The binder covers a patch of its target, a sirohydrochlorin cobaltochelatase from Alcanivoracaceae, made of a largely polar helix face, a hydrophobic strand and the neighbouring loops.

Target sequence: MSKALLIMAHGSRSETANDEFRVLVNTVAESGPGAGQEYVAVLPCFLELANPSLIEAIQQLEHQPVKTVQLYPLFFNKGKHVGRDIPAQVEDARQRFPDLSIELLEYFGNAHGLTSLILQHVGEQA

Starting binder, a nanobody: EVQLVESGGGLVKPGGSLRLSCAASGRTLIIFALAWFRQAPGKEREFVSAIRRNGKTYYADSVKGRFTISRDNAKNSLYLQMNSLRAEDTAVYYCAALLAYIKDFLKEYMNYWGQGTLVTVSS

Here is the predicted structure of the unmutated complex.
Amino acid sequence: MSKALLIMAHGSRSETANDEFRVLVNTVAESGPGAGQEYVAVLPCFLELANPSLIEAIQQLEHQPVKTVQLYPLFFNKGKHVGRDIPAQVEDARQRFPDLSIELLEYFGNAHGLTSLILQHVGEQA
Amino acid sequence: EVQLVESGGGLVKPGGSLRLSCAASGRTLIIFALAWFRQAPGKEREFVSAIRRNGKTYYADSVKGRFTISRDNAKNSLYLQMNSLRAEDTAVYYCAALLAYIKDFLKEYMNYWGQGTLVTVSS
Repeated sequence: MSKALLIMAHGSRSETANDEFRVLVNTVAESGPGAGQEYVAVLPCFLELANPSLIEAIQQLEHQPVKTVQLYPLFFNKGKHVGRDIPAQVEDARQRFPDLSIELLEYFGNAHGLTSLILQHVGEQA
Repeated sequence: EVQLVESGGGLVKPGGSLRLSCAASGRTLIIFALAWFRQAPGKEREFVSAIRRNGKTYYADSVKGRFTISRDNAKNSLYLQMNSLRAEDTAVYYCAALLAYIKDFLKEYMNYWGQGTLVTVSS
């Protein structure tokens, strides 16, 4: 079963900021043996202000035998974007790509390990 | 936007060596997986070699053991060392860059392409 992981940021008018995010996404893809072996693609995408959009990222997969696309919002807070805008884009994507299973994952800020990561990173700067 | 410019192509005898270079401008290459493709007359452009950000390398079976891909992020450059060249290696060689992680290196996935440099292997 072939899956793709799309990691979404808000997007920025600063391409330097967008490239920093793209580096992060690529690092995730290359660092985890489970992620690299489980997913045939790990792609960045943006809610707005940068390319690719969610739709454009799914289109990049057209030559892969992908059955499932998982979307992971890299957002700290639920807010309007996580609560409304991203679900709306997912529904639009489901209508455009009816042969794909598109799964919206829980956003980054809801991760159980986030507190530990914050404390470890702060502690490393002592 | 990135521009990719290949160099180092030329005429070489069978068994000889060439080193291709690809210089980038506009954006740093560190954000890309990088690849070489080639296109012989009358054939489709085909994968030759790739290198990811983490340094992992990939080679088409036809070049494995003879070609070595490398990147120098400080010089914003990609290289292909081609040894033990054969007549069937004659092609226009293209540098390509991919701004994503996709398991296969298909030509349709590449975001940016160079203009190409001609390699002719002939006696």

All structures and changes in binding described here are computed, and none is measured. Numbering is sequential along each chain, with no antibody scheme. Mutations are always in the binder, and each round is compared with the current lead, initially the starting design.

Round 1. In CDR1, Ile31 rests against target Asp19 and Val23, while Asp104 in CDR3 hydrogen-bonds to target Gln64. What do Ile31Asn and Asp104Thr do together?

Prediction: Computed binding goes down sharply. The binder cannot be placed reliably, so its new contacts are unknown. A polar side chain may suit target Val23 poorly, but either mutation could be responsible.

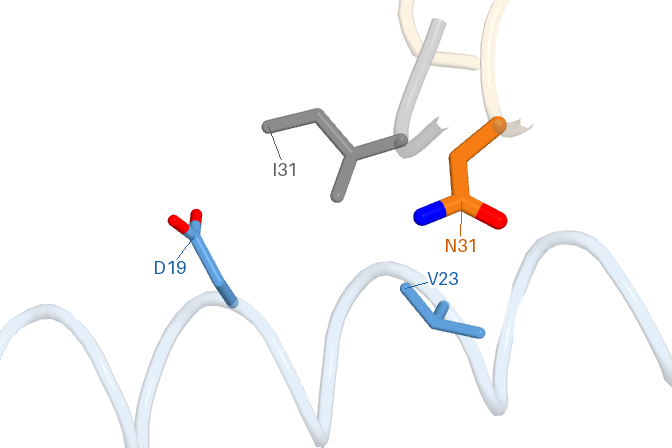
Ile31Asn is shown with the old side chain in gray, the new one in orange, and target Asp19 and Val23 in blue. Only one of the repeated predictions is pictured each time, with dashes for its possible hydrogen bonds; the discussion ignores those that don't recur across predictions.

Round 2. Asn54 in CDR2 lies against target Glu30 and bonds to it through its own backbone. What if Asn54His accompanies Ile31Val, which shortens the side chain facing target Asp19 and Val23?

Prediction: The pair is computed to be unfavorable. Val31 reaches only Val23, and His54 touches Glu30 without the hydrogen bond. Either loss could matter.

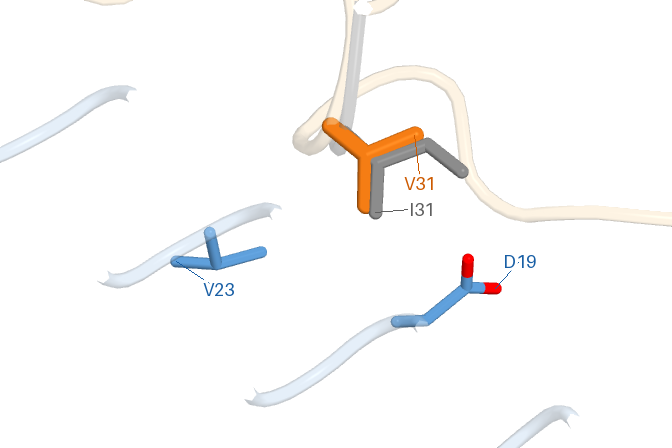
Ile31Val is shown beside target Asp19 and Val23.

Round 3. How does Asn54Pro alone fare at the contact with target Glu30?

Prediction: Computed binding goes down. Pro54 only grazes Glu30, and binder Arg53 stops packing against target Asn26. Proline has no backbone NH to donate, which probably explains the missing hydrogen bond.

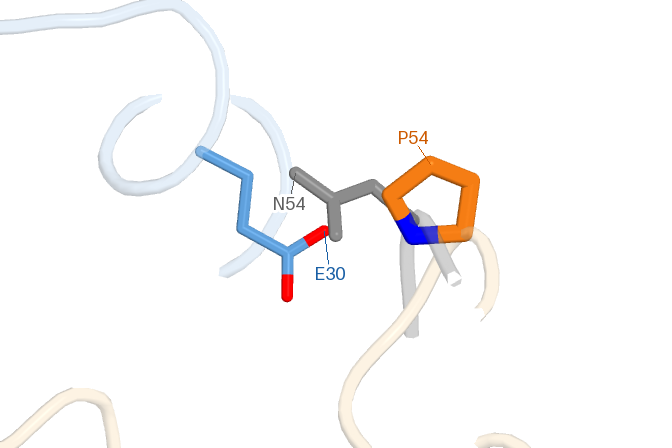
Asn54Pro is shown beside target Glu30.

Round 4. Tyr109 in CDR3 leans on target His63 and Gln64, hydrogen-bonding to both backbones and to the Gln64 side chain. What follows from Tyr109Asn?

Prediction: Computed binding goes up, and this design becomes the current lead. Asn109 keeps a bond to Gln64 and adds backbone-mediated bonds with target Gln60. Binder Leu106 now meets His63, although Ile102 leaves target Ala41 and Asp104 loses its bond to Gln64. The small amide may fit this polar loop better than the ring.

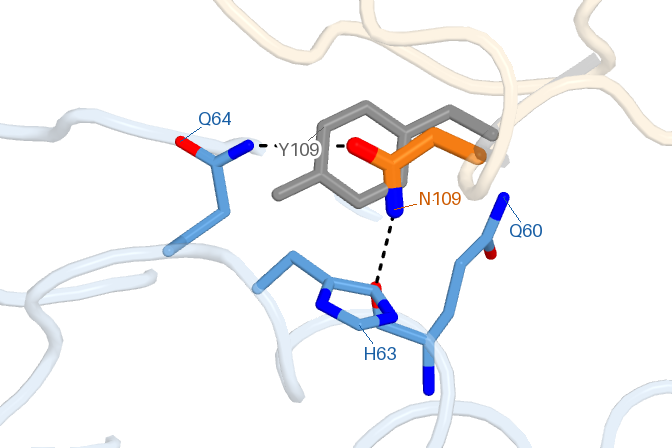
Tyr109Asn is shown with target Gln60, His63 and Gln64.

Round 5. Asn54 bonds to target Glu30, and Asn109 to target Gln60 and Gln64. What happens with Asn54His and Asn109His?

Prediction: The combination is computed to be unfavorable. His54 keeps its Glu30 contacts and adds a hydrogen bond. His109 retains the bond from its backbone to Gln60 but merely rests against Gln64. The lost side-chain bonds at 109 are a plausible cause, though His54 was also present in unfavorable round 2.

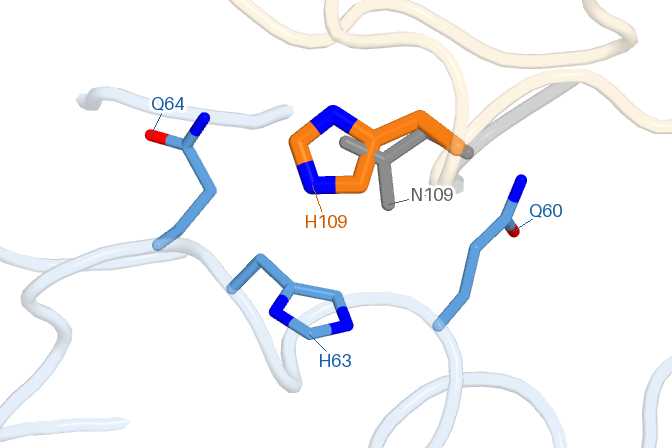
Asn109His is shown with target Gln60, His63 and Gln64.

Round 6. Tyr101 in CDR3 sits against target Ala29, Glu30 and Val42, pairing backbones with Val42. What does Tyr101Phe do alongside Asn54Tyr, at the other contact with Glu30 tested so far?

Prediction: Computed binding goes down. Phe101 keeps Ala29 and Val42, trades Glu30 for target Ala41, and bonds through its backbone to target Asn26. Tyr54 touches target Thr27 and Glu30 and bonds to Thr27, but lacks the backbone bond to Glu30, which may be the costly loss.

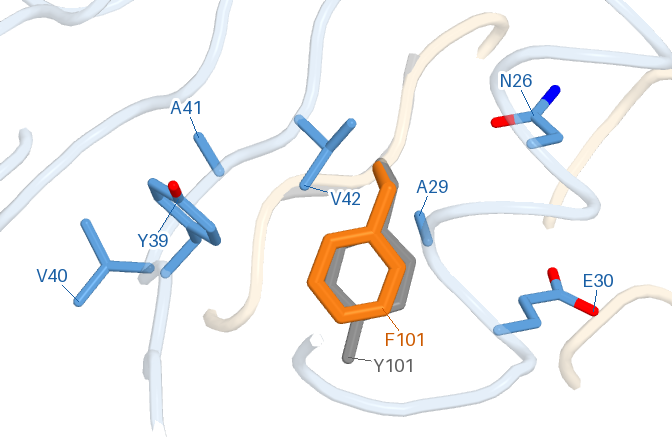
Tyr101Phe is shown among target residues including Asn26, Ala29, Glu30, Ala41 and Val42.

Round 7. What if Tyr101Arg replaces the ring lying on target Ala29, Glu30 and Val42?

Prediction: This is computed to be strongly unfavorable, and no dependable binding geometry emerges. Despite the nearby glutamate, a charged group probably sits badly against alanine and valine.

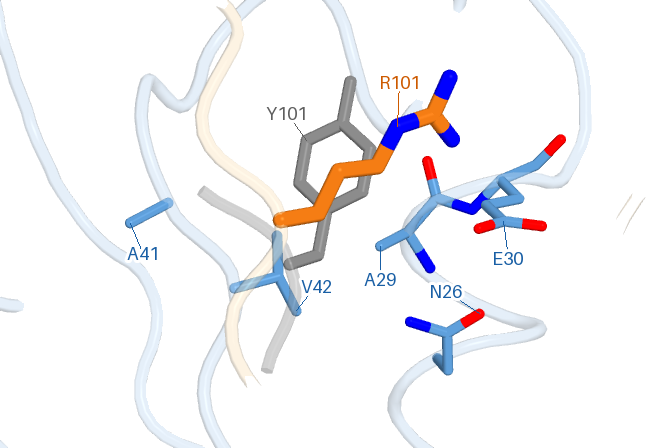
Tyr101Arg is laid onto the earlier design's pose, near target Asn26, Ala29, Glu30, Ala41 and Val42.

Round 8. Against the same target residues, what does Tyr101Phe do alone?

Prediction: Computed binding is essentially unchanged, and the current lead keeps tyrosine. Phe101 preserves the contacts and adds target Ala41. The hydroxyl appears dispensable, which points to Asn54Tyr as the likely liability in round 6.

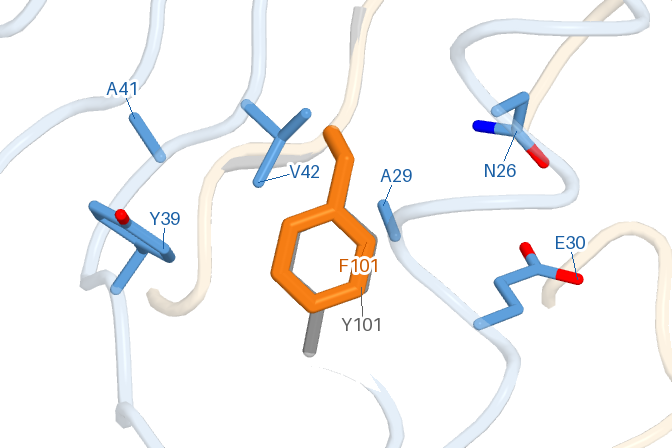
Tyr101Phe is shown with target Asn26, Ala29, Glu30, Tyr39, Ala41 and Val42.

Round 9. Glu108 in CDR3 rests on target His63. What is the effect of removing its charge with Glu108Gln?

Prediction: The mutation is computed to be neutral and is not kept. Gln108 still touches His63, although binder Leu106 no longer does. The contact apparently needs no negative charge.

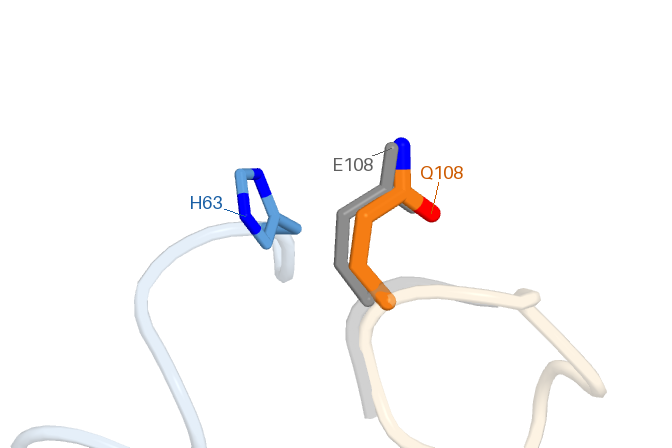
Glu108Gln is shown beside target His63.

Round 10. Ala100 in CDR3 only skims target Asn26, Val42, Leu43, Pro44 and Gln60, while Asn54 bonds to target Glu30. How do Asn54Asp and Ala100Leu fare?

Prediction: Computed binding goes down steeply, leaving no trustworthy model of the complex. Asp54 may repel Glu30, or leucine may be too large for its space. This round cannot separate the two.

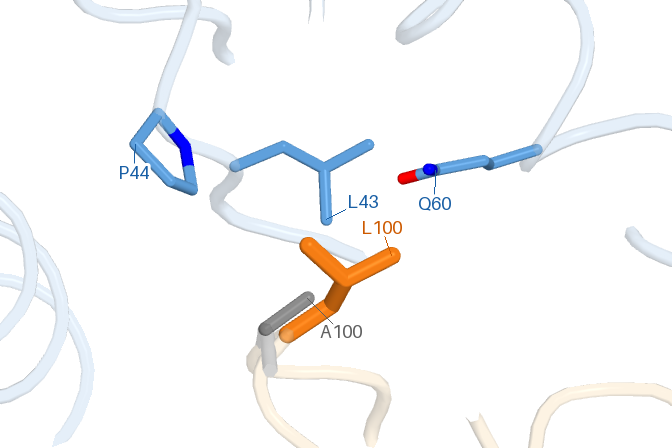
Ala100Leu is shown with target Leu43, Pro44 and Gln60.

Round 11. Lys103 in CDR3 lies on target Val40 and pairs backbones with it, while Asp104 now just brushes target Gln64. What comes of Lys103Arg with Asp104Arg?

Prediction: The pair is computed to be favorable, and both join the current lead. Arg103 keeps the Val40 contacts and bonds to the target backbone at Gly36, Gln37 and Tyr39, while Arg104 hardly reaches Gln64. Binder Tyr101 gains contact with Gly36, and Arg53 loses its bond to target Thr27. Arginine's ability to reach several carbonyls may help in this design, but neither mutation is tested alone.

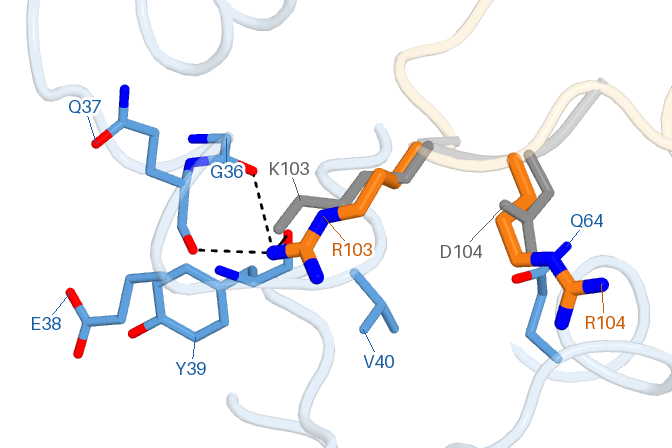
Lys103Arg and Asp104Arg are shown with target Gly36 through Val40 and Gln64.

Round 12. In CDR3, Phe105 has no lasting target contact and Asn111 lightly brushes target Gln60. What do Phe105Tyr and Asn111Asp do?

Prediction: Computed binding goes down a long way. Neither new residue gains a contact. Elsewhere some contacts form and others break, including that of binder Arg52 with target Glu30, but these shifts do not explain so large a drop.

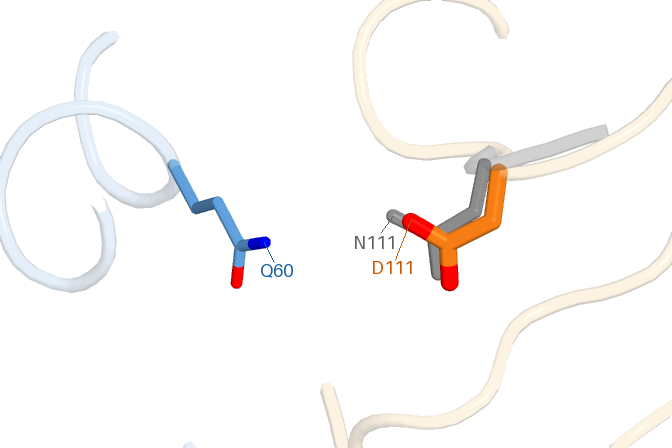
Asn111Asp is shown beside target Gln60.

Round 13. Leu29 in CDR1 has no persistent target contact, and Ala100 only skims its neighbours, including target Leu43 and Pro44. What results from Leu29Ser with Ala100Val?

Prediction: Computed binding goes up, and both are carried forward. Val100 settles against Leu43 and Pro44, while Ser29 grazes target Val23. Binder Arg27 gains a salt bridge to target Glu15, and binder Ile30 engages target Asp19 and Asn26, though Arg52, Leu99 and Tyr101 lose some helix contact. Valine may fill a small hydrophobic gap, and serine may let CDR1 shift; their shares are unknown.

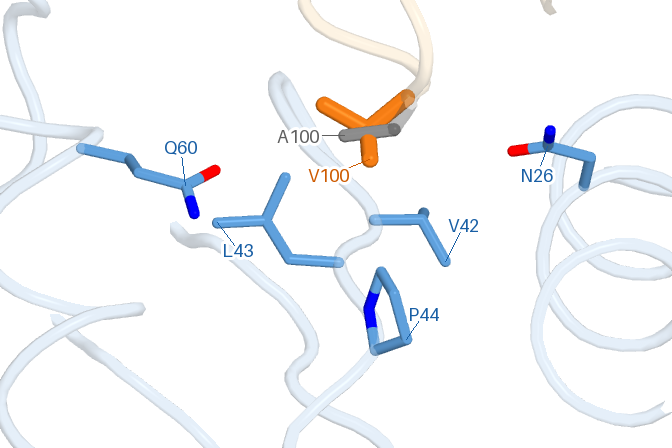
Ala100Val is shown with target Asn26, Val42, Leu43, Pro44 and Gln60.

Round 14. Tyr101 now covers target Ala29, Val40, Ala41 and Val42, bonding to the backbones of target Tyr39 and Val42. What does Tyr101Met change?

Prediction: Computed binding holds about level, so tyrosine stays. Met101 keeps the packing and the Val42 pairing but drops the Tyr39 bond, and binder Arg103 loses its bond to target Gln37. Hydrophobic bulk seems sufficient without a ring.

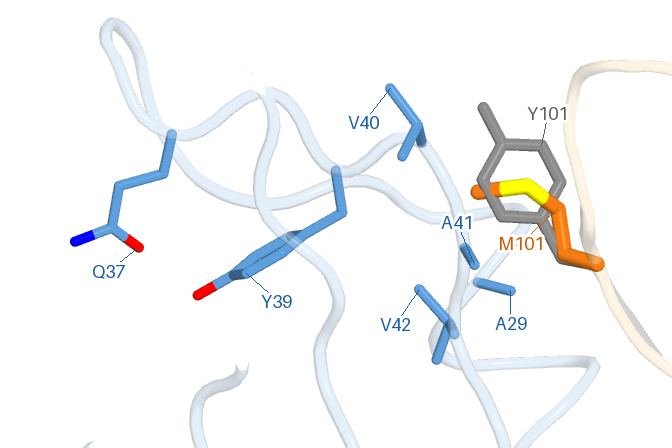
Tyr101Met is shown with target Ala29, Gln37 and Tyr39 through Val42.

Round 15. Arg103 bonds to the backbones of target Gln37, Tyr39 and Val40, and Arg104 grazes target Gln64. What happens when Arg103Glu and Arg104Asp reverse both charges?

Prediction: The pair is computed to be roughly neutral and is not kept. Glu103 retains only the packing and backbone pairing with Val40, and binder Ile102, Leu106 and Asn109 also shed contacts. Backbone pairing may therefore matter more than arginine's side-chain bonds, leaving the gain in round 11 without a firm explanation.

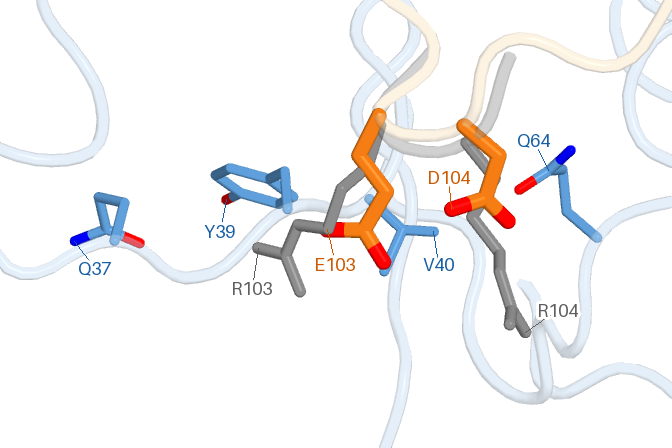
Arg103Glu and Arg104Asp are shown with target Gln37, Tyr39, Val40 and Gln64.

Round 16. Arg104 scarcely reaches target Gln64. How does Arg104Ser fare?

Prediction: Computed binding stays about the same, and the current lead stands. Ser104 is just as marginal to Gln64, suggesting that this side chain contributes little here.

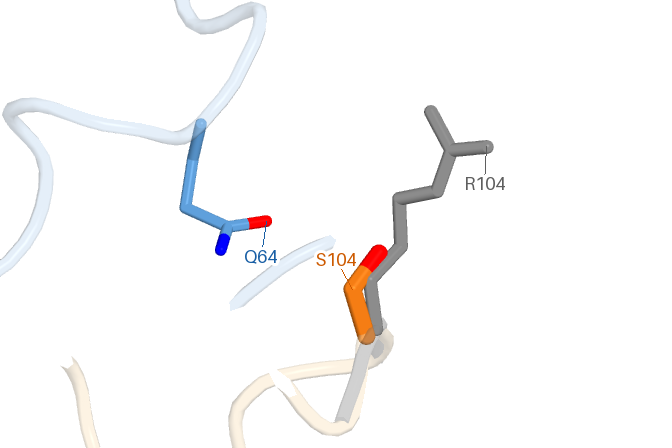
Arg104Ser is shown beside target Gln64.

Round 17. Ile30 in CDR1 touches target Asp19, and both it and Leu99 in CDR3 bond through their backbones to target Asn26. What do Ile30Arg and Leu99Asn do?

Prediction: Together they are computed to be unfavorable. Asn99 keeps its bond. Arg30 forms salt bridges with target Glu15 and Asp19, but loses the Asn26 bond and approaches the positive target Arg22. Binder Arg27 moves away from Arg22 and loses its Glu15 bridge. The binder's arginines may compete for the same acids, though a cost from Leu99Asn cannot be excluded.

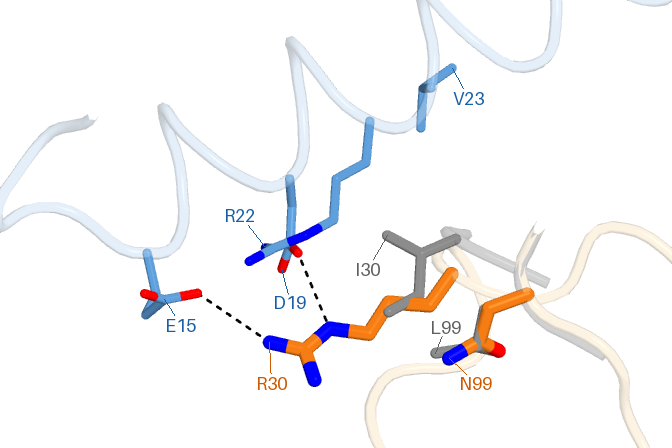
Ile30Arg and Leu99Asn are shown with target Glu15, Asp19, Arg22 and Val23.

The best design overall comes from round 13 and carries Leu29Ser, Ala100Val, Lys103Arg, Asp104Arg and Tyr109Asn. Its computed binding is far better than the starting design's, and its interface is modelled with confidence.

Final sequence: EVQLVESGGGLVKPGGSLRLSCAASGRTSIIFALAWFRQAPGKEREFVSAIRRNGKTYYADSVKGRFTISRDNAKNSLYLQMNSLRAEDTAVYYCAALLVYIRRFLKENMNYWGQGTLVTVSS

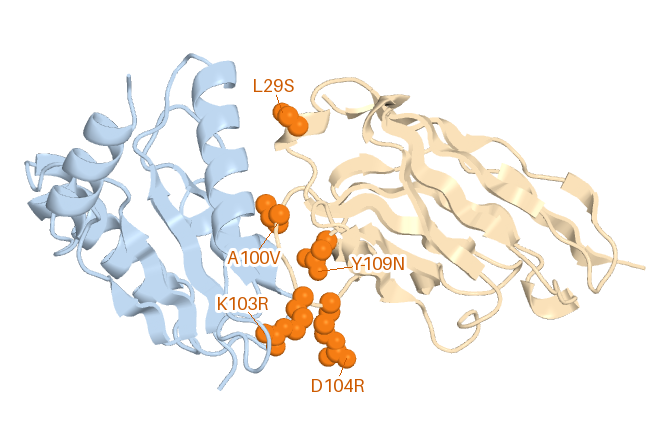
The final complex is shown with the target in pale blue, the binder in pale orange, and side chains that differ from the start as orange spheres.

Along the target's strand, the predictions favor backbone pairing from binder positions 101 and 103 to target Val42 and Val40. They favor a large, uncharged, mostly hydrophobic side chain at 101 (tyrosine, phenylalanine or methionine) and probably a compact one, valine, at 100. Near target Gln60 and Gln64, they prefer asparagine at 109. On the helix, they favor Arg27 facing target Glu15 and Asp19, isoleucines at binder positions 30 and 31, and Arg53 and Asn54 engaging target Glu30. Positions 103, 104 and 108 tolerate changes of charge in the later designs.

The clearest thing to avoid is arginine at 101. Replacing Asn54 also looks risky, since every design that does so has lower computed binding, although only proline is tested alone. Leucine at 100, arginine at 30, asparagine at 31 and the mutations at 105 and 111 are suspect too, but each appears only as half of a pair.